# An antibody Fv against IgLON family member 5

The binder covers a stretch of β-strands and the adjoining loops on an Ig-like C2-type domain of human IgLON family member 5, a surface that mixes charged, aromatic and aliphatic side chains. Every structure here is modelled, and every verdict on binding comes from a prediction rather than a measurement.

Target sequence: PTITDVTSARTALGRAALLRCEAMAVPPADFQWYKDDRLLSSGTAEGLKVQTERTRSMLLFANVSARHYGNYTCRAANRLGASSASMRLL

Starting binder: VH: EVQLLESGGGLVQPGGSLRLSCAASGFTFSSFNMSWVRQAPGKGLEWVSSIFYDGGLTYYADSVKGRFTISRDNSKNTLYLQMNSLRAEDTAVYYCARQPRLSDMDPKVGPVWGQGTTVTVSS VL: QAVLTQPASLSASPGASASLTCTLRSGFNVAGYMIYWYQQKPGSPPQYLLRYMTDSFKQQGSGVPSRFSGSKDASANAGILLISGLQSEDEADYYCMIKHDGEQVFGGGTKLTVL

Numbering is sequential along each chain. Binder residues are marked heavy or light, and all others belong to the target, whose strands present Y34, R75, S84 to S86, R88 and L90 beside a loop running from D36 to L39. Each trial edits the reference, meaning the best design so far.

## The D36 to L39 loop and neighbouring strands

Trial 1 makes light G32->I and light M34->H. The glycine forms a backbone-to-backbone hydrogen bond with L39, and the methionine rests against D37. Would this variant be predicted to bind better or worse than the reference?

Neither; about the same, so the reference stays. The isoleucine keeps the backbone bond and lies against R38 and L39, while the histidine touches Y34 and D37. Heavy L57 also gains contact with L90, and light M53 with L39. Extra contact alone need not improve a design.

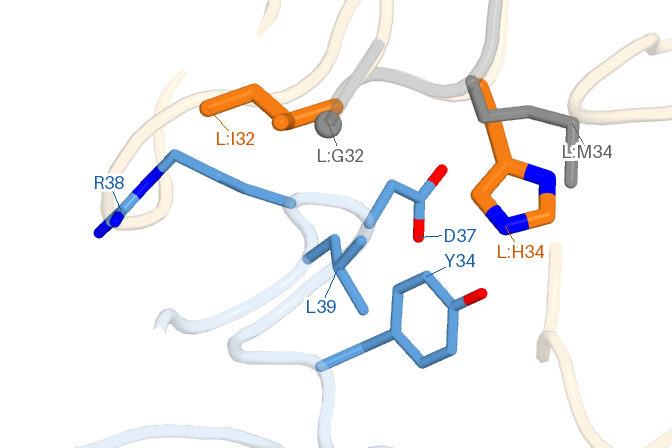
Light G32->I and light M34->H beside target Y34, D37, R38 and L39, with old side chains gray, new ones orange and target residues blue. Each close-up shows one of several predicted models, with close polar atoms joined by dashes; a bond that most other predictions lack is treated as absent in the text.

Trial 2 pairs heavy L57->D with heavy S103->G. The leucine lies against Y69, and the serine against S84 and A85. Is the variant expected to bind less well than the reference?

No, about as well, and the edits are set aside. The aspartate only grazes R88 and the glycine only brushes S84, which suggests that the original contacts contribute little.

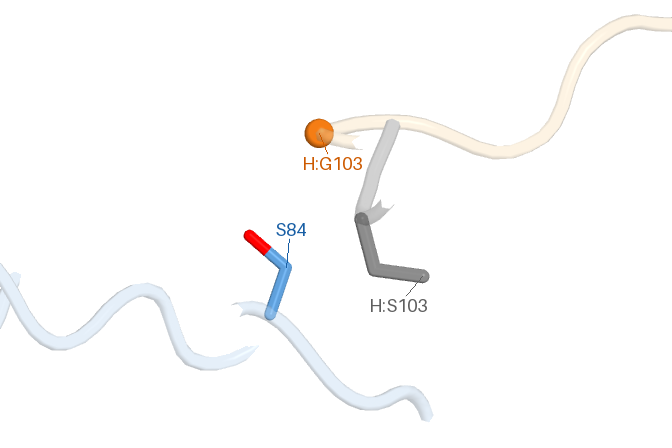
Heavy S103->G near target S84, with the old binder laid onto the new pose.

Light D101 forms a salt bridge with R38, and the backbone of light G102 hydrogen-bonds to D36. Is the design a worse predicted binder after trial 3's light D101->H and light G102->R?

Yes, far worse. The variant cannot be placed reliably, so its contacts are unknown. Removing an acid and adding a positive charge near R38 plausibly turns attraction into repulsion.

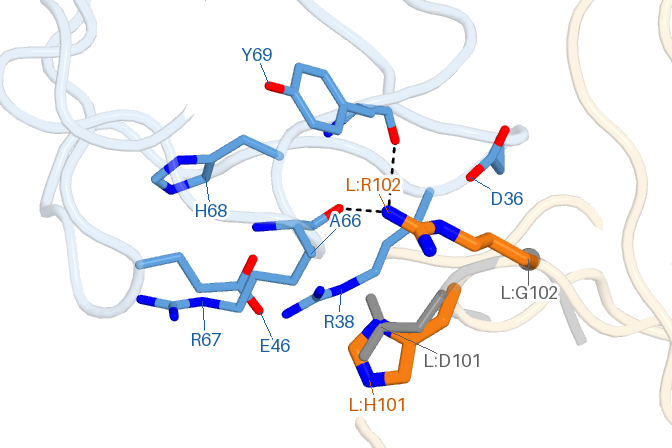
Light D101->H and light G102->R with target D36, R38, E46 and A66 to Y69.

Trial 4 combines heavy L57->V, at the Y69 contact, with heavy L102->Y, where leucine nestles against Y34, D37 and T73. Would predicted binding be better or worse?

Far worse than the reference, with no dependable pose to inspect. A tyrosine may be too large for the space heavy L102 fills, though the valine's share cannot be separated out.

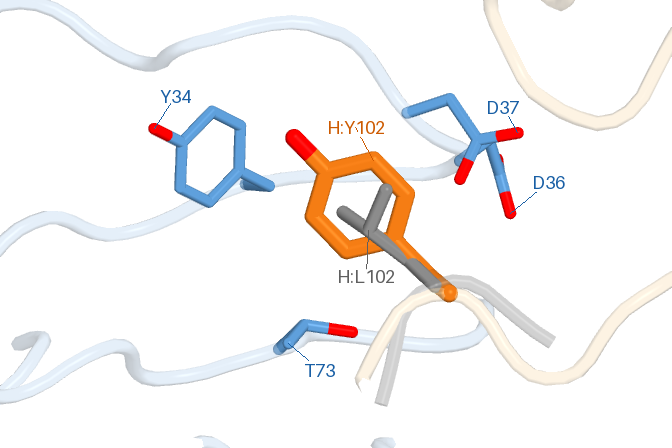
Heavy L102->Y among target Y34, D36, D37 and T73.

## The light chain around D37, Y34 and R75

Trial 5 makes light M34->F, at the D37 contact, and light G102->A, where the backbone bonds to D36. Is this variant predicted to bind less well?

No, about as well, and the reference stands. Phenylalanine still lies against D37 and alanine keeps the backbone bond, so both sites appear to accept these uncharged replacements.

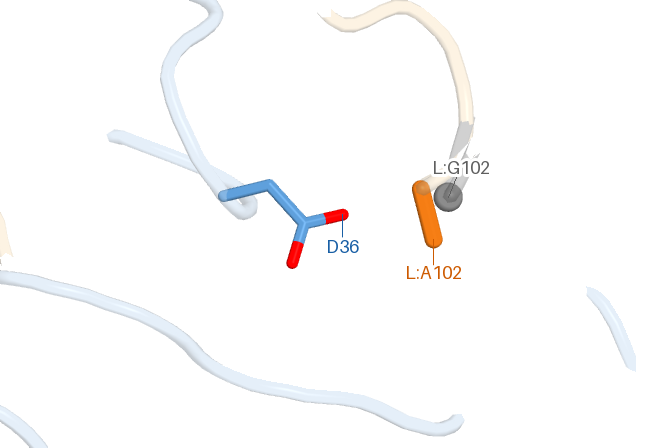
Light G102->A beside target D36.

Light F57 sits against Y34 and R75, and light M34 against D37. Is the design a worse binder after trial 6's light M34->K and light F57->Y?

Yes, it is predicted to bind far worse, and its placement is uncertain. Lysine might seem a natural partner for D37, but partly burying a charge can cost more than pairing it repays. This trial alone cannot say which edit is responsible.

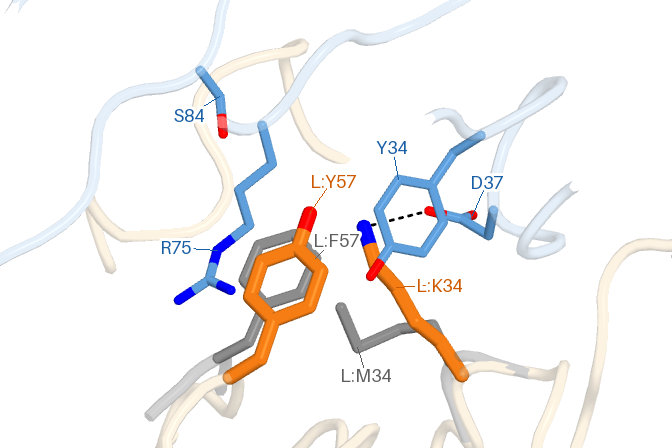
Light M34->K and light F57->Y with target Y34, D37, R75 and S84.

Trial 7 makes heavy F52->P and light F57->W. The heavy-chain ring covers G70, N71 and R88, and the light-chain ring meets Y34 and R75. Would the variant bind better or worse?

Worse than the reference, by prediction, and no trustworthy pose emerges. Proline removes a broad aromatic surface and constrains the backbone, while tryptophan needs more room; either could account for the loss.

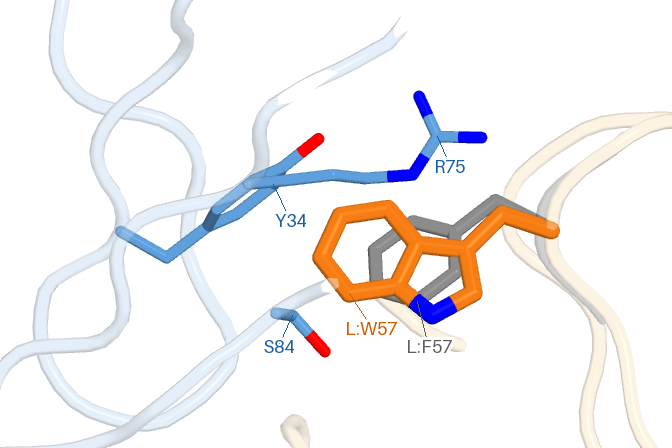
Light F57->W near target Y34, R75 and S84.

Trial 8 brings light Y33->F and light M34->R to neighbours that touch R38 and D37, respectively. Does the variant bind less well than the reference?

Yes, far less well in the prediction, with contacts too uncertain to describe. The lost tyrosine hydroxyl may matter, but the resemblance to trial 6 points toward positive charge at light 34.

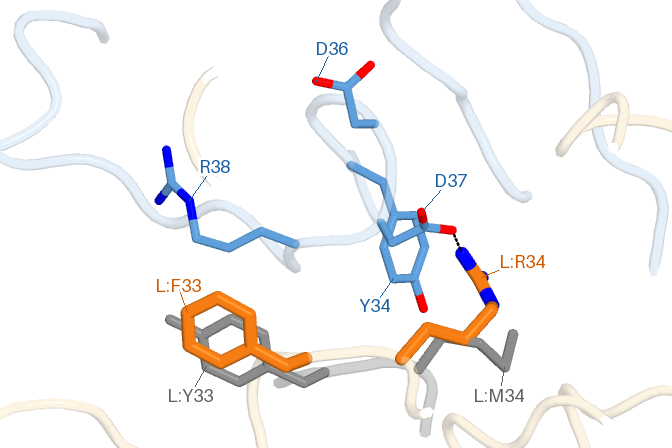
Light Y33->F and light M34->R with target Y34, D36, D37 and R38.

Trial 9 joins light G32->L, at the backbone bond to L39, with light F57->Y, at the contact with Y34 and R75. Is the result a worse binder?

No, predicted binding is about the same, and the starting design remains the reference. Leucine keeps the bond and leans on L39, while tyrosine retains the ring's contacts. Its tolerance here suggests that the lysine drives the loss in trial 6.

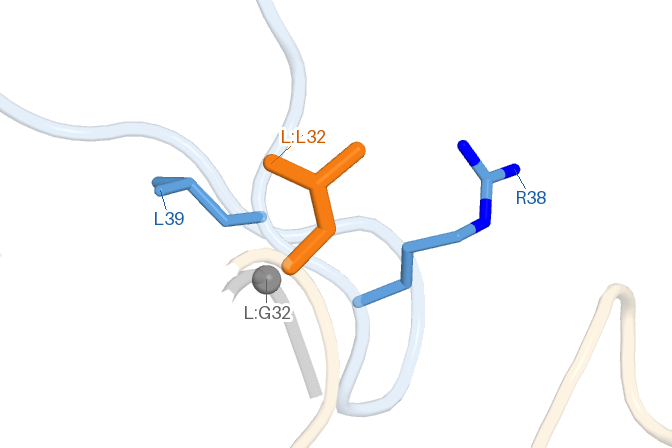
Light G32->L beside target R38 and L39.

## The heavy chain along S84 to L90

Trial 10 makes heavy S103->D and light G32->N. The serine touches S84 and A85, and the glycine's backbone bonds to L39. Would this variant be expected to bind better or worse?

Better, and it becomes the reference. The aspartate lies against A85 and S86, and the asparagine preserves the backbone bond. A better fit along the strand may help, but the contacts do not clearly explain the gain or assign it to either edit.

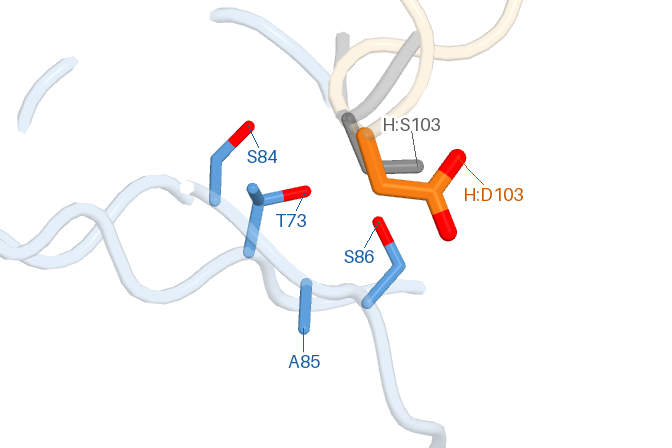
Heavy S103->D with target T73, S84, A85 and S86.

Trial 11 makes heavy Y53->D and heavy P100->A. The tyrosine rests on R88 and hydrogen-bonds to it, while the proline has no consistent target contact. Is the variant predicted to bind less well?

No, better, and both edits are carried forward. Heavy D53 forms a salt bridge with R88, as neighbouring heavy D54 does. Charge pairing is a likely reason, although the alanine, also without a lasting contact, could influence the shape of its loop.

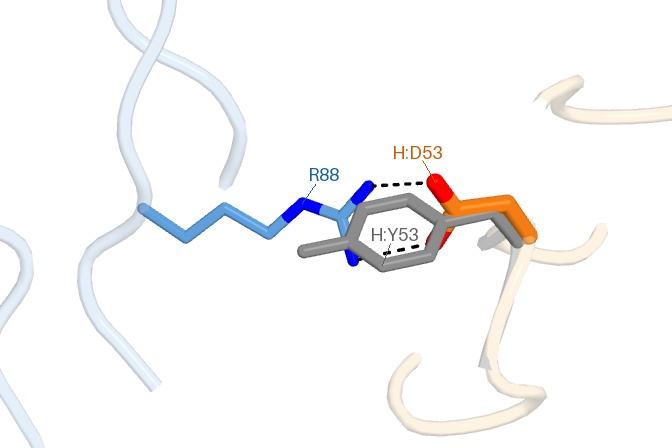
Heavy Y53->D beside target R88.

Heavy L57 now touches Y69 and L90, and light A31 just skims L39. Is the design a worse binder after trial 12's heavy L57->M and light A31->G?

No, computed binding is about the same, so neither edit is kept. Methionine meets Y69 and G70, and glycine still only skims L39. One hydrophobic contact seems to substitute for another.

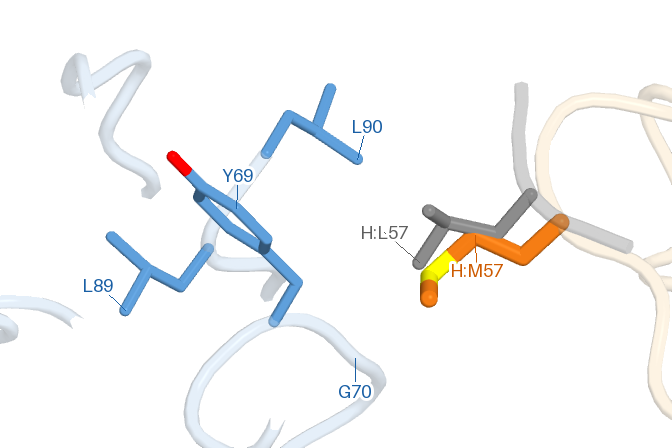
Heavy L57->M with target Y69, G70, L89 and L90.

Trial 13 makes heavy N33->E and heavy G56->S. The asparagine scarcely reaches R88, and the glycine makes no regular contact. Would predicted binding be better or worse?

Better than the reference, which this variant replaces. The serine settles against L90, while the glutamate has no stable partner on the target. Elsewhere, heavy D103 gains contact with S84, heavy L102 loses a backbone hydrogen bond to S84, and light K99 loses a salt bridge with D37. The L90 contact or longer-range attraction between the glutamate and R88 might outweigh those losses.

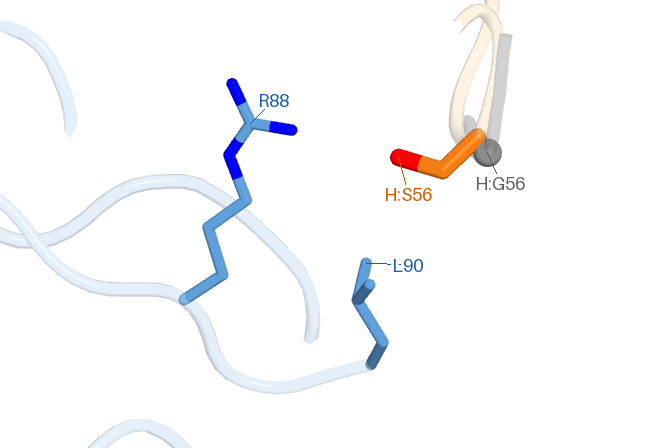
Heavy G56->S near target R88 and L90.

## The charged residues R88, D37 and R38

Trial 14 makes heavy D53->Y, at the salt bridge to R88, and heavy L102->N, where leucine meets Y34, D37 and T73. Is the variant expected to bind less well?

Yes, far less well. The tyrosine again rests on R88 and hydrogen-bonds to it. The asparagine touches T73 and hydrogen-bonds to D37, to the D36 backbone and, through its own backbone, to S84, but it loses Y34. Heavy E33 now lies near the like-charged D36, and heavy D103 leaves S84. The new hydrogen bonds apparently cannot repay the lost hydrophobic packing and charge pairing.

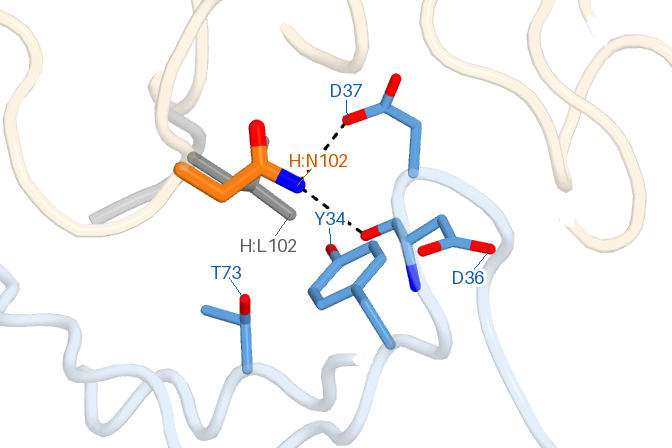
Heavy L102->N among target Y34, D36, D37 and T73.

Heavy L57 lies against Y69 and L90, while light D101 pairs with R38 but sits near the like-charged E46. Is the design a worse binder after trial 15's heavy L57->I and light D101->Y?

Yes, it is predicted to bind worse, and the reference is unchanged. Isoleucine keeps the leucine's contacts. Tyrosine lies against R38 and E46 and hydrogen-bonds to E46 and R67. Together with trial 3, this suggests that the R38 salt bridge is worth more than its replacements.

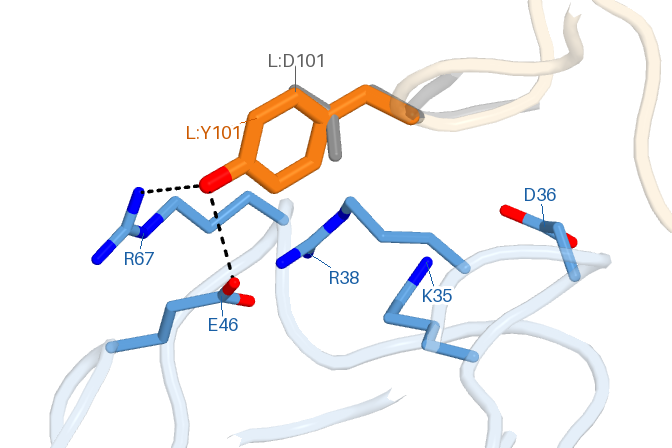
Light D101->Y with target K35, D36, R38, E46 and R67.

## The whole interface

The best design comes from trial 13 and carries heavy N33->E, heavy Y53->D, heavy G56->S, heavy P100->A, heavy S103->D and light G32->N. It is predicted to bind far better than the start, with moderate confidence in the modelled interface.

Its sequence: VH: EVQLLESGGGLVQPGGSLRLSCAASGFTFSSFEMSWVRQAPGKGLEWVSSIFDDGSLTYYADSVKGRFTISRDNSKNTLYLQMNSLRAEDTAVYYCARQARLDDMDPKVGPVWGQGTTVTVSS VL: QAVLTQPASLSASPGASASLTCTLRSGFNVANYMIYWYQQKPGSPPQYLLRYMTDSFKQQGSGVPSRFSGSKDASANAGILLISGLQSEDEADYYCMIKHDGEQVFGGGTKLTVL

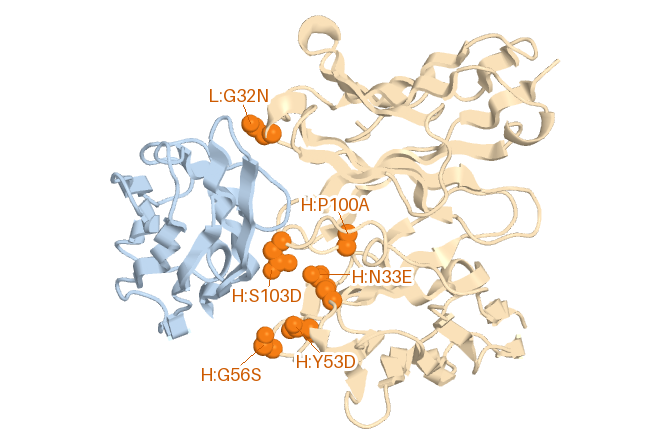
The final complex, with the target pale blue, the binder pale orange and side chains that differ from the start as orange spheres.

Because the edits come in pairs, preferences at single positions remain inferences. The predictions favor acids facing the target's arginines: heavy D53 and heavy D54 at R88, and light D101 at R38. They also favor leucine at heavy 102 against Y34, D37 and T73, phenylalanine at heavy 52, and phenylalanine or tyrosine at light 57. Aspartate at heavy 103 and serine at heavy 56 accompany gains along the S84 to L90 stretch. Light 32 bonds through its backbone and accepts varied side chains, while light 34 accepts methionine, histidine or phenylalanine.

The predictions disfavor lysine or arginine at light 34, tyrosine or asparagine at heavy 102, and giving up the salt bridges to R38 and R88, even in return for hydrogen bonds. Proline at heavy 52, tryptophan at light 57 and arginine at light 102 also warrant caution, since each appears only in a variant with weaker predicted binding.